# Reshaping a nanobody against a ferredoxin-type protein

The surface covered by this nanobody combined an acidic helical stretch with neighbouring loops of small and nonpolar residues. It belonged to a 2Fe-2S ferredoxin-type domain-containing protein from a Gammaproteobacteria bacterium.

Target sequence: MPRVIFKYSDRGSLECEVRPGETVLDAALDNAAPGIIGQCGGAATCLTCHCHVISWQGQLPAVEALEAEVLEYVYGQANDSRLACQIRVDATLSEIVVRPASRQI

Starting nanobody: EVQLVESGGGLVQTGDSLRLSCAASGSTFILSLMAWFRQAPGKQRELVARVNLFGGRKYADFAKVRFTISRDTAKQTVYLQMSSLRPEDTAVYYCAVQDADDWYWGQGTQVTVSS

Here is the predicted structure of the unmutated complex.
């Protein structure tokens, strides 16, 4: 089972097993992870699922054009910024560790 | 602070239906996500279903056919219609909502399905 780990500076971490093909956003909402809202439901049209990728095992999906455009407007953008709804976990990405953005808007 | 009150649980027999309700109060915002989770004795809490503010829904695999989540935004209320209940559905069912980036939980309502 692929794993998504949410790391927090003030409350440790939350480890989630997810079904292959689900996203980091799915893991957050299915496990009630703090700090990720996902108002658009995964359509990559909102700014509320921003996270920082710390580490991974396997192949991290490339940033596609729509995601790249949205990332220009997220609060606290950094080189490790991704939208949680755009990162699918499966056999090629068996583990990912992210830190939800400290502020989504 | 968001406060949640669940109702509708109880003891039923295999094959019965139940409708759970959860009313939210205390938020000045429309809640971005409303959800039902459940926890059986000795097991981890698991998602049953969630619905976002645009009506998009997701169900756990065990719930896709037999359960329906809905929300009434005007009443800030989320419902779970459970049909064809089985003994393995026995659990405490929790209402959960996301207000901004925080999660709030109800106290839970027991659903017990006898064979």
């Amino acid at each position: 089972m692929p794993r998504v780990i949410f790391k927090y500076s003030d409350r440790g971490s939350l480890e989630c097993e997810v079904r292959p093909g689900e996203t980091v956003l799915d893991a957050a909402l299915d496990n009630a992870a703090p700090g990720i809202i996902g108002q658009c439901g995964g359509a990559a049209t909102c700014l509320t699922c921003h996270c920082h990728v710390i580490s991974w095992q396997g192949q991290l999906p490339a940033v596609e054009a729509l995601e790249a455009e949205v990332l220009e407007y997220v609060y606290g953008q950094a080189n490790d910024s991704r939208l949680a709804c755009q990162i699918r976990v499966d056999a090629t990405l068996s583990e990912i560790v992210v830190r939800p953005a400290s502020r989504q808007i | 602070e968001v406060q949640l009150v669940e109702s509708g649980g109880g003891l039923v027999q295999t094959g019965d239906s139940l409708r759970l309700s959860c009313a939210a109060s205390g938020s000045t915002f429309i809640l971005s996500l409303m959800a039902w989770f459940r926890q059986a004795p000795g097991k981890q809490r698991e998602l049953v279903a969630r619905v976002n503010l645009f009506g998009g829904r997701k169900y756990a695999d065990f719930a896709k056919v037999r359960f329906t989540i809905s929300r009434d935004t005007a009443k800030q209320t989320v419902y779970l219609q459970m049909s064809s209940l089985r003994p393995e559905d026995t659990a405490v069912y929790y209402c959960a909502v996301q207000d901004a980036d925080d999660w709030y939980w109800g106290q839970g309502t027991q659903v017990t399905v006898s064979s």

All structures and binding outcomes here were computed, and none was measured. Numbering is sequential along each chain, without an antibody scheme, and residues belong to the binder unless assigned to the target. Each mutant was compared with the parent, the best design up to that point.

## Q98->V + W103->R

In CDR3, Q98 hydrogen-bonded to the backbone of target I36. W103 rested against target L29 and A32 and hydrogen-bonded to the backbone of target A32 and A33.

Predicted binding was much weaker, and the mutant could not be placed reliably. Valine has no hydrogen-bonding side chain, and arginine is a poor substitute for a ring on a nonpolar patch, so either replacement could have been responsible.

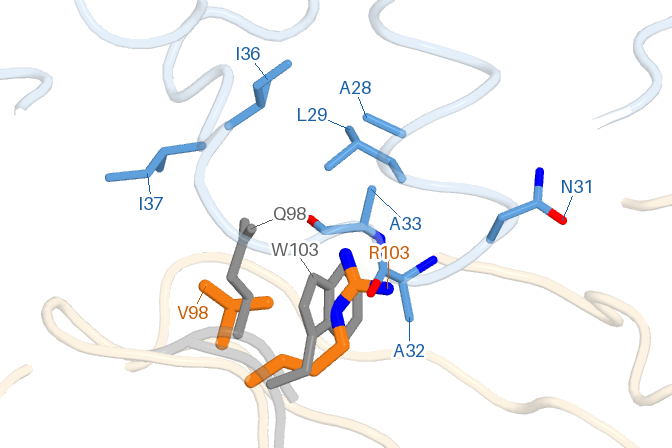
W103->R and Q98->V on the parent's pose near target L29, A32 and I36, with old side chains gray, new ones orange and target residues blue. Here and below, any dashes link polar atoms that lie close in one sampled model; some don't hold up in repeat predictions, and the text doesn't count them.

## S32->R + N52->A + F54->L + D101->K

S32 in CDR1 grazed target I37, while N52 and F54 in CDR2 grazed target G41 and Q39, respectively. D101 in CDR3 lay against target G35 and I37, with a backbone-to-backbone hydrogen bond to that glycine.

The combination gave far weaker predicted binding and no dependable pose. Long, positive side chains may have crowded the target loop, but no single cause could be separated.

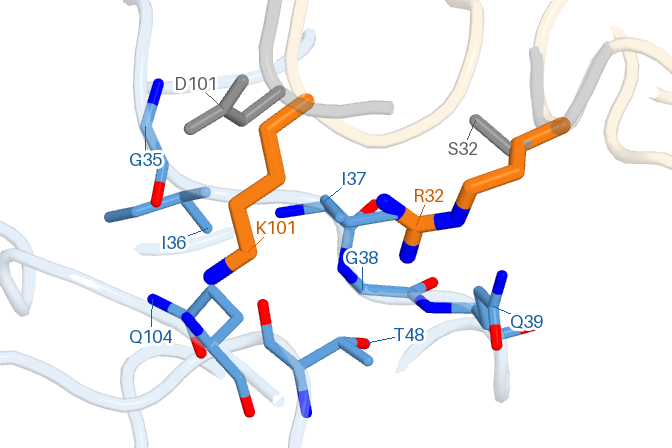
D101->K and S32->R on the parent's pose near target G35, I37 and Q39.

## S32->R + R50->T

S32 was marginal to the interface, whereas R50 in CDR2 formed salt bridges with target D26 and D30 and leaned on target L29.

Predicted binding fell sharply, leaving no trustworthy model of the complex. Threonine lacks the charge and reach to pair with those aspartates, a plausible cause, although arginine at 32 may also have interfered.

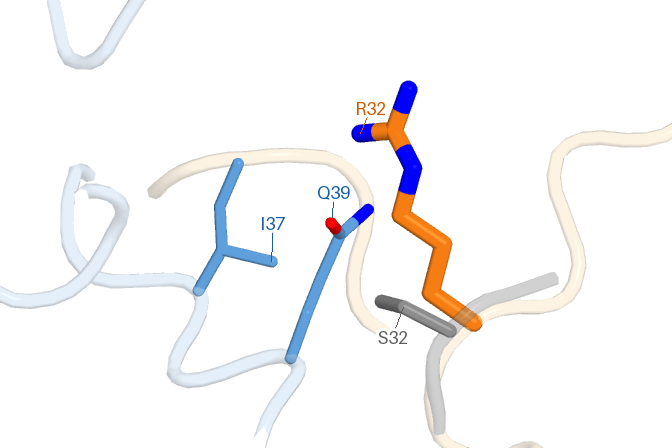
S32->R on the parent's pose beside target I37 and Q39.

## L33->N + D102->E

L33 in CDR1 sat against target L29, and D102 in CDR3 had no consistent partner.

This mutant was predicted to bind more strongly and became the parent. N33 kept the contact with target L29 and added a hydrogen bond to the backbone of target I37. E102, longer by one methylene, reached target R11 in a salt bridge. Nearby, F54 settled against target Q39 and Q98 against target I37. Both replacements supplied a polar interaction, and either may have driven the gain.

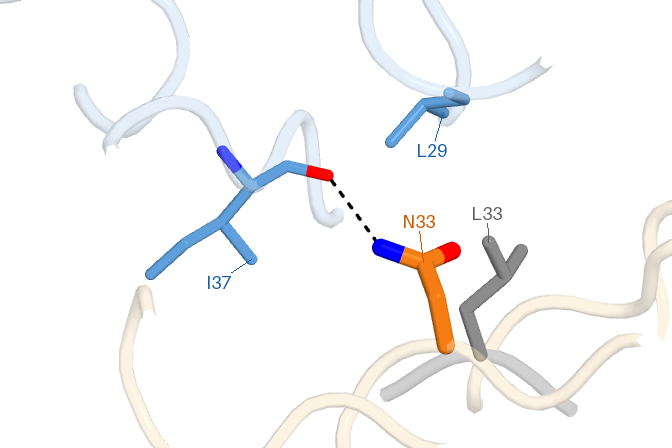
L33->N beside target L29 and I37.

## S32->M + R50->K + Q98->L + D101->I

S32 brushed target I37 and Q39, and R50 paired with target D26 and D30. Q98 and D101 held the target backbone at I36 and G35, respectively, and both touched target I37.

Much weaker binding was predicted, with no reliable placement. Lysine preserves charge but lacks arginine's broad hydrogen-bonding group, and leucine cannot copy glutamine's amide. Those losses might explain the result, though the accompanying replacements left it uncertain.

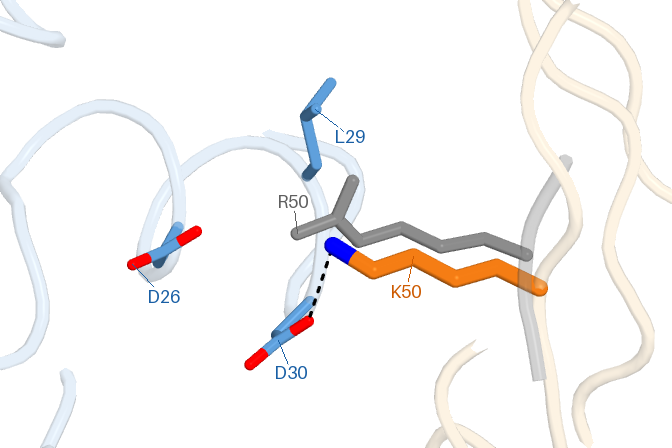
R50->K near target D26, L29 and D30.

## N33->I + K58->R

N33 touched target L29 and bonded to the backbone of target I37. K58 in CDR2 made salt bridges with target E22, D26 and D30.

The prediction was weaker binding. I33 still touched target L29 but lost the hydrogen bond, and R58 lay against target D26 without pairing with its charge. The contacts of F54 with target Q39 and Q98 with target I37 also disappeared. This resembled a partial reversal of the earlier gain, suggesting that the amide at 33 mattered, though R58 could have shared the blame.

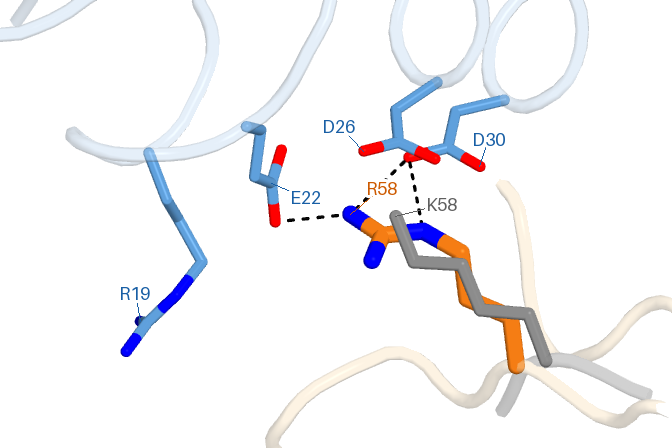
K58->R among target R19, E22, D26 and D30.

## K58->Y + A100->I

K58 engaged the target's acidic cluster, while A100 in CDR3 only skimmed target I37.

Predicted binding weakened. Y58 lost the salt bridges and merely brushed target G41, I100 came no closer to a firm contact, and Q98 no longer rested on target I37. Removing a positive charge opposite the acids was the likeliest cost.

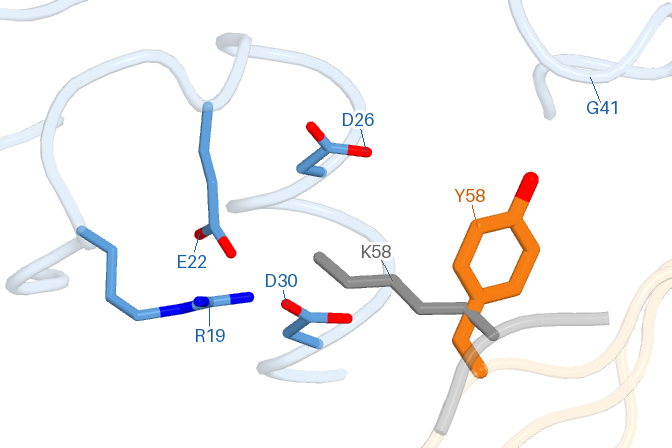
K58->Y with target E22, D26, D30 and G41.

## L31->I + G56->R

Neither L31 in CDR1 nor G56 in CDR2 touched the target consistently.

Predicted binding was essentially unchanged, and the parent was kept. I31 remained out of contact, and R56 only grazed target C40 and G41, apparently too lightly to matter.

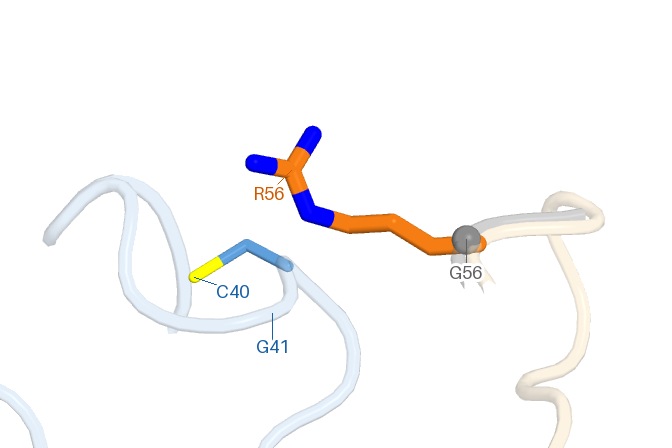
G56->R near target C40 and G41.

## N33->I + R50->S

N33 and R50 both touched target L29, the first also bonding to the backbone of target I37 and the second pairing with target D26 and D30.

The mutant had far weaker predicted binding and no credible pose. I33 had already appeared in a mutant that kept its pose, so the loss of R50 probably accounted for the greater damage here.

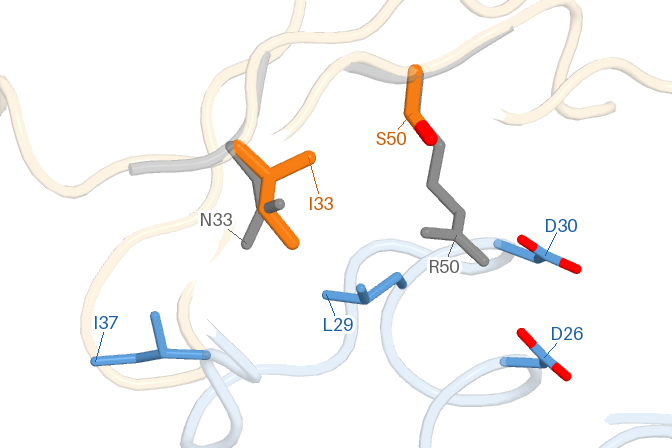
N33->I and R50->S on the parent's pose near target D26, L29, D30 and I37.

## L53->S + D101->I

L53 in CDR2 had no steady contact. D101 lay on target G35 and I37, bonding to the glycine backbone through its own.

Stronger binding was predicted, and both replacements were carried forward. S53 lightly touched target Q39, while I101 kept the aspartate's contacts, including the hydrogen bond, which needed no particular side chain. An uncharged residue may have suited this nonpolar spot better, but the contacts alone did not explain the gain. I101 was evidently tolerable, despite its earlier presence in a mutant that fared badly.

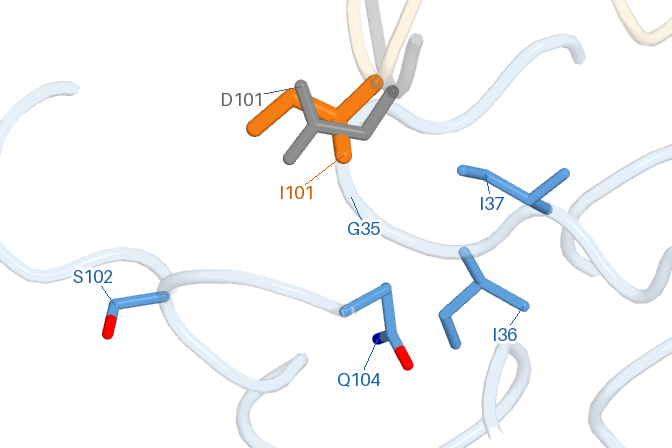
D101->I beside target G35, I36 and I37.

## F54->Y + Q98->V

F54 rested on target Q39. Q98 bonded to the backbone of target I36 and lay against target I37.

In the model, binding became weaker. Y54 shifted to target C40, and V98 still touched target I37 but lost the hydrogen bond. K58 let go of target D26, I101 left target I37, and framework K64 approached the like-charged target R19. New contacts from S32 to target Q39 and from W103 to the backbone of target A32 apparently did not compensate. The missing amide was a plausible, unproven cause.

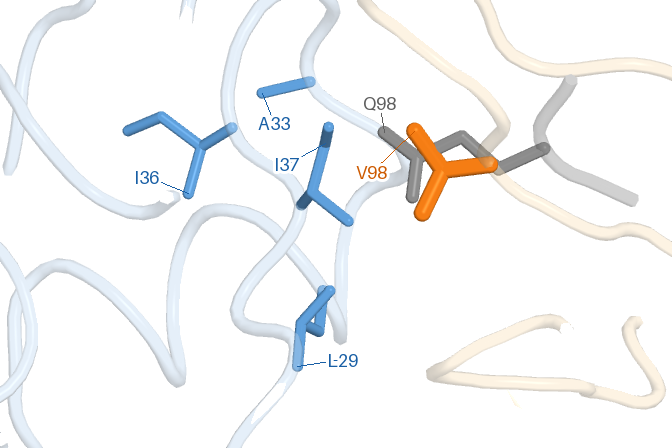
Q98->V near target A33, I36 and I37.

## I30->G + N52->D + G56->R + A100->G

I30 in CDR1 and G56 had no regular partners. N52 skimmed target Q39 and G41, and A100 skimmed target I37.

Predicted binding was stronger, making this mutant the parent. R56 now lay against target C40 and hydrogen-bonded to the backbone of target Q39 and C40. G30 and D52 made no steady contacts, and G100 still only grazed target I37. Framework F37 gained contact with target N31, although I101 lost target I37 and K64 neared target R19.

Since G56->R had earlier brought no gain alongside L31->I, its value seemed to depend on its surroundings. D52 or the new glycines may have helped position it.

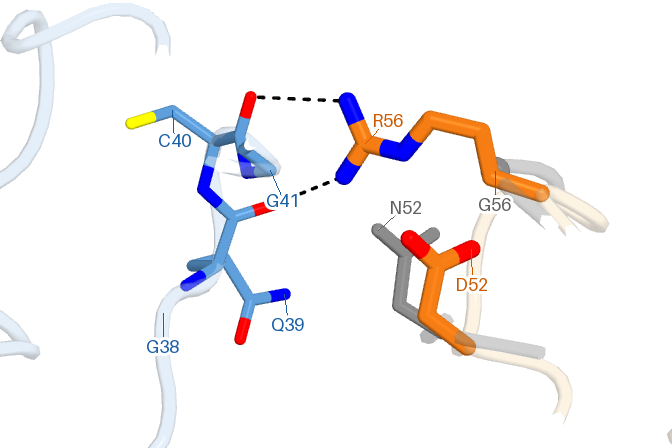
G56->R and N52->D near target Q39, C40 and G41.

## S32->Q + Q98->W

S32 lightly touched target I37 and Q39, and Q98 held the backbone of target I36.

Predicted binding dropped steeply, and no pose was reliable. Tryptophan was probably too bulky to reproduce glutamine's hydrogen bond, and the larger residue at 32 may have added crowding.

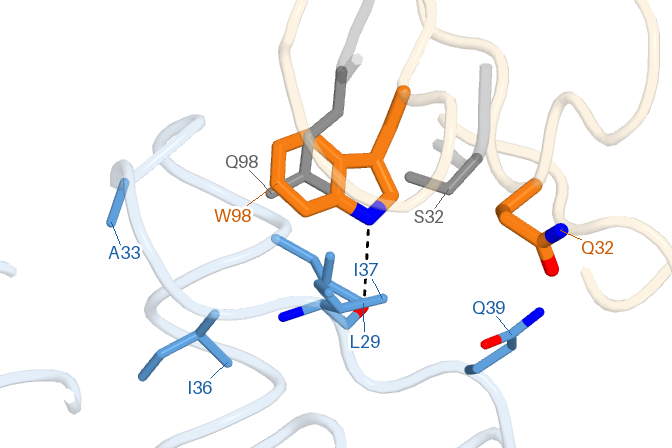
Q98->W and S32->Q on the parent's pose near target I36, I37 and Q39.

## Q98->D + I101->L

Q98 gripped the target loop at I36 and I37, while I101 lay against target G35 and bonded to its backbone.

Binding was predicted to be much weaker. D98 only grazed target I36, L101 only grazed target P34 and G35, and neither kept its hydrogen bond. Aspartate is shorter than glutamine and cannot donate as an amide does, which, perhaps with leucine's different branching, may have loosened CDR3.

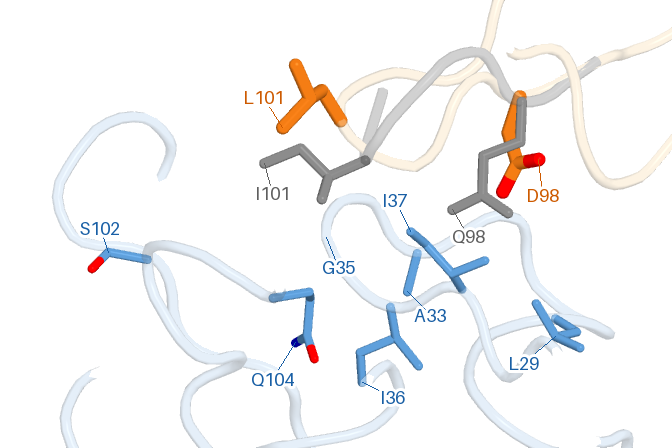
I101->L and Q98->D near target G35, I36 and I37.

## N33->W + S53->D + K58->G + G100->A

N33 bonded to the backbone of target I37, and K58 paired with target E22 and D30. S53 and G100 brushed target Q39 and I37, respectively.

A large loss of binding was predicted, and the mutant's position was uncertain. Putting a bulky ring at 33 while removing the charge at 58 probably disrupted separate anchors at once.

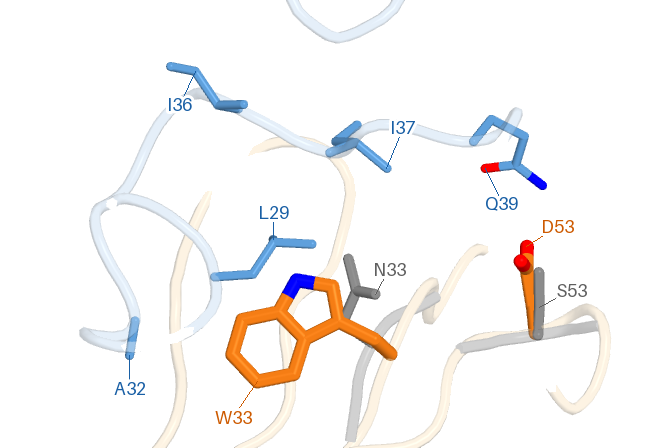
N33->W and S53->D on the parent's pose near target L29, I37 and Q39.

## S32->D + R56->F + K58->I + G100->R

R56 bonded to the backbone of target Q39 and C40, and K58 paired with target E22 and D30. S32 and G100 both grazed target I37.

Predicted binding was far weaker, with no convincing pose. Phenylalanine and isoleucine cannot supply those polar interactions, a likely cost, although the new charges at 32 and 100 may have contributed.

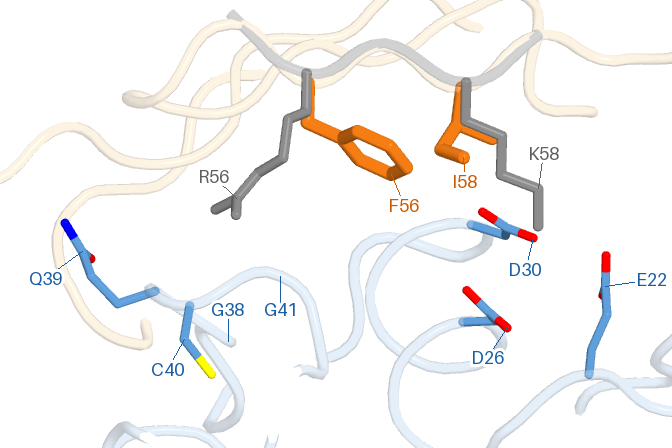
R56->F and K58->I on the parent's pose near target E22, D30, Q39 and C40.

## What this target wants from a binder

The best design carried I30->G + L33->N + N52->D + L53->S + G56->R + A100->G + D101->I + D102->E. Its modelled interface was confident, and its predicted binding was much stronger than that of the starting nanobody.

Final nanobody: EVQLVESGGGLVQTGDSLRLSCAASGSTFGLSNMAWFRQAPGKQRELVARVDSFGRRKYADFAKVRFTISRDTAKQTVYLQMSSLRPEDTAVYYCAVQDGIEWYWGQGTQVTVSS

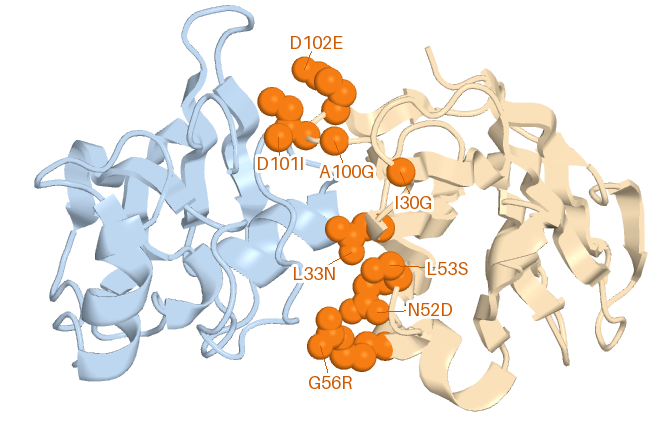
The final complex, with the target pale blue, the binder pale orange and side chains differing from the start as orange spheres.

The predictions favored positive side chains opposite the target's acids: R50 for target D26 and D30, and K58 for target E22 and D30. Acidic E102 and framework D61 complemented target R11 and R19, respectively.

Along the target loop, they favored hydrogen bonds to backbone: the amides of N33 and Q98 to target I37 and I36, R56 to target Q39 and C40, and the main chain of I101 to target G35. Packing came from W103 and W105 on target A32, F37 and L47 on target D30, and F54 on target Q39.

The predictions argued against replacing R50, K58 or Q98, even with similar residues, against giving up the amide of N33, and against enlarging S32. Every mutant that did so had weaker predicted binding than its parent, though each also carried other replacements, so these cautions remained inferences.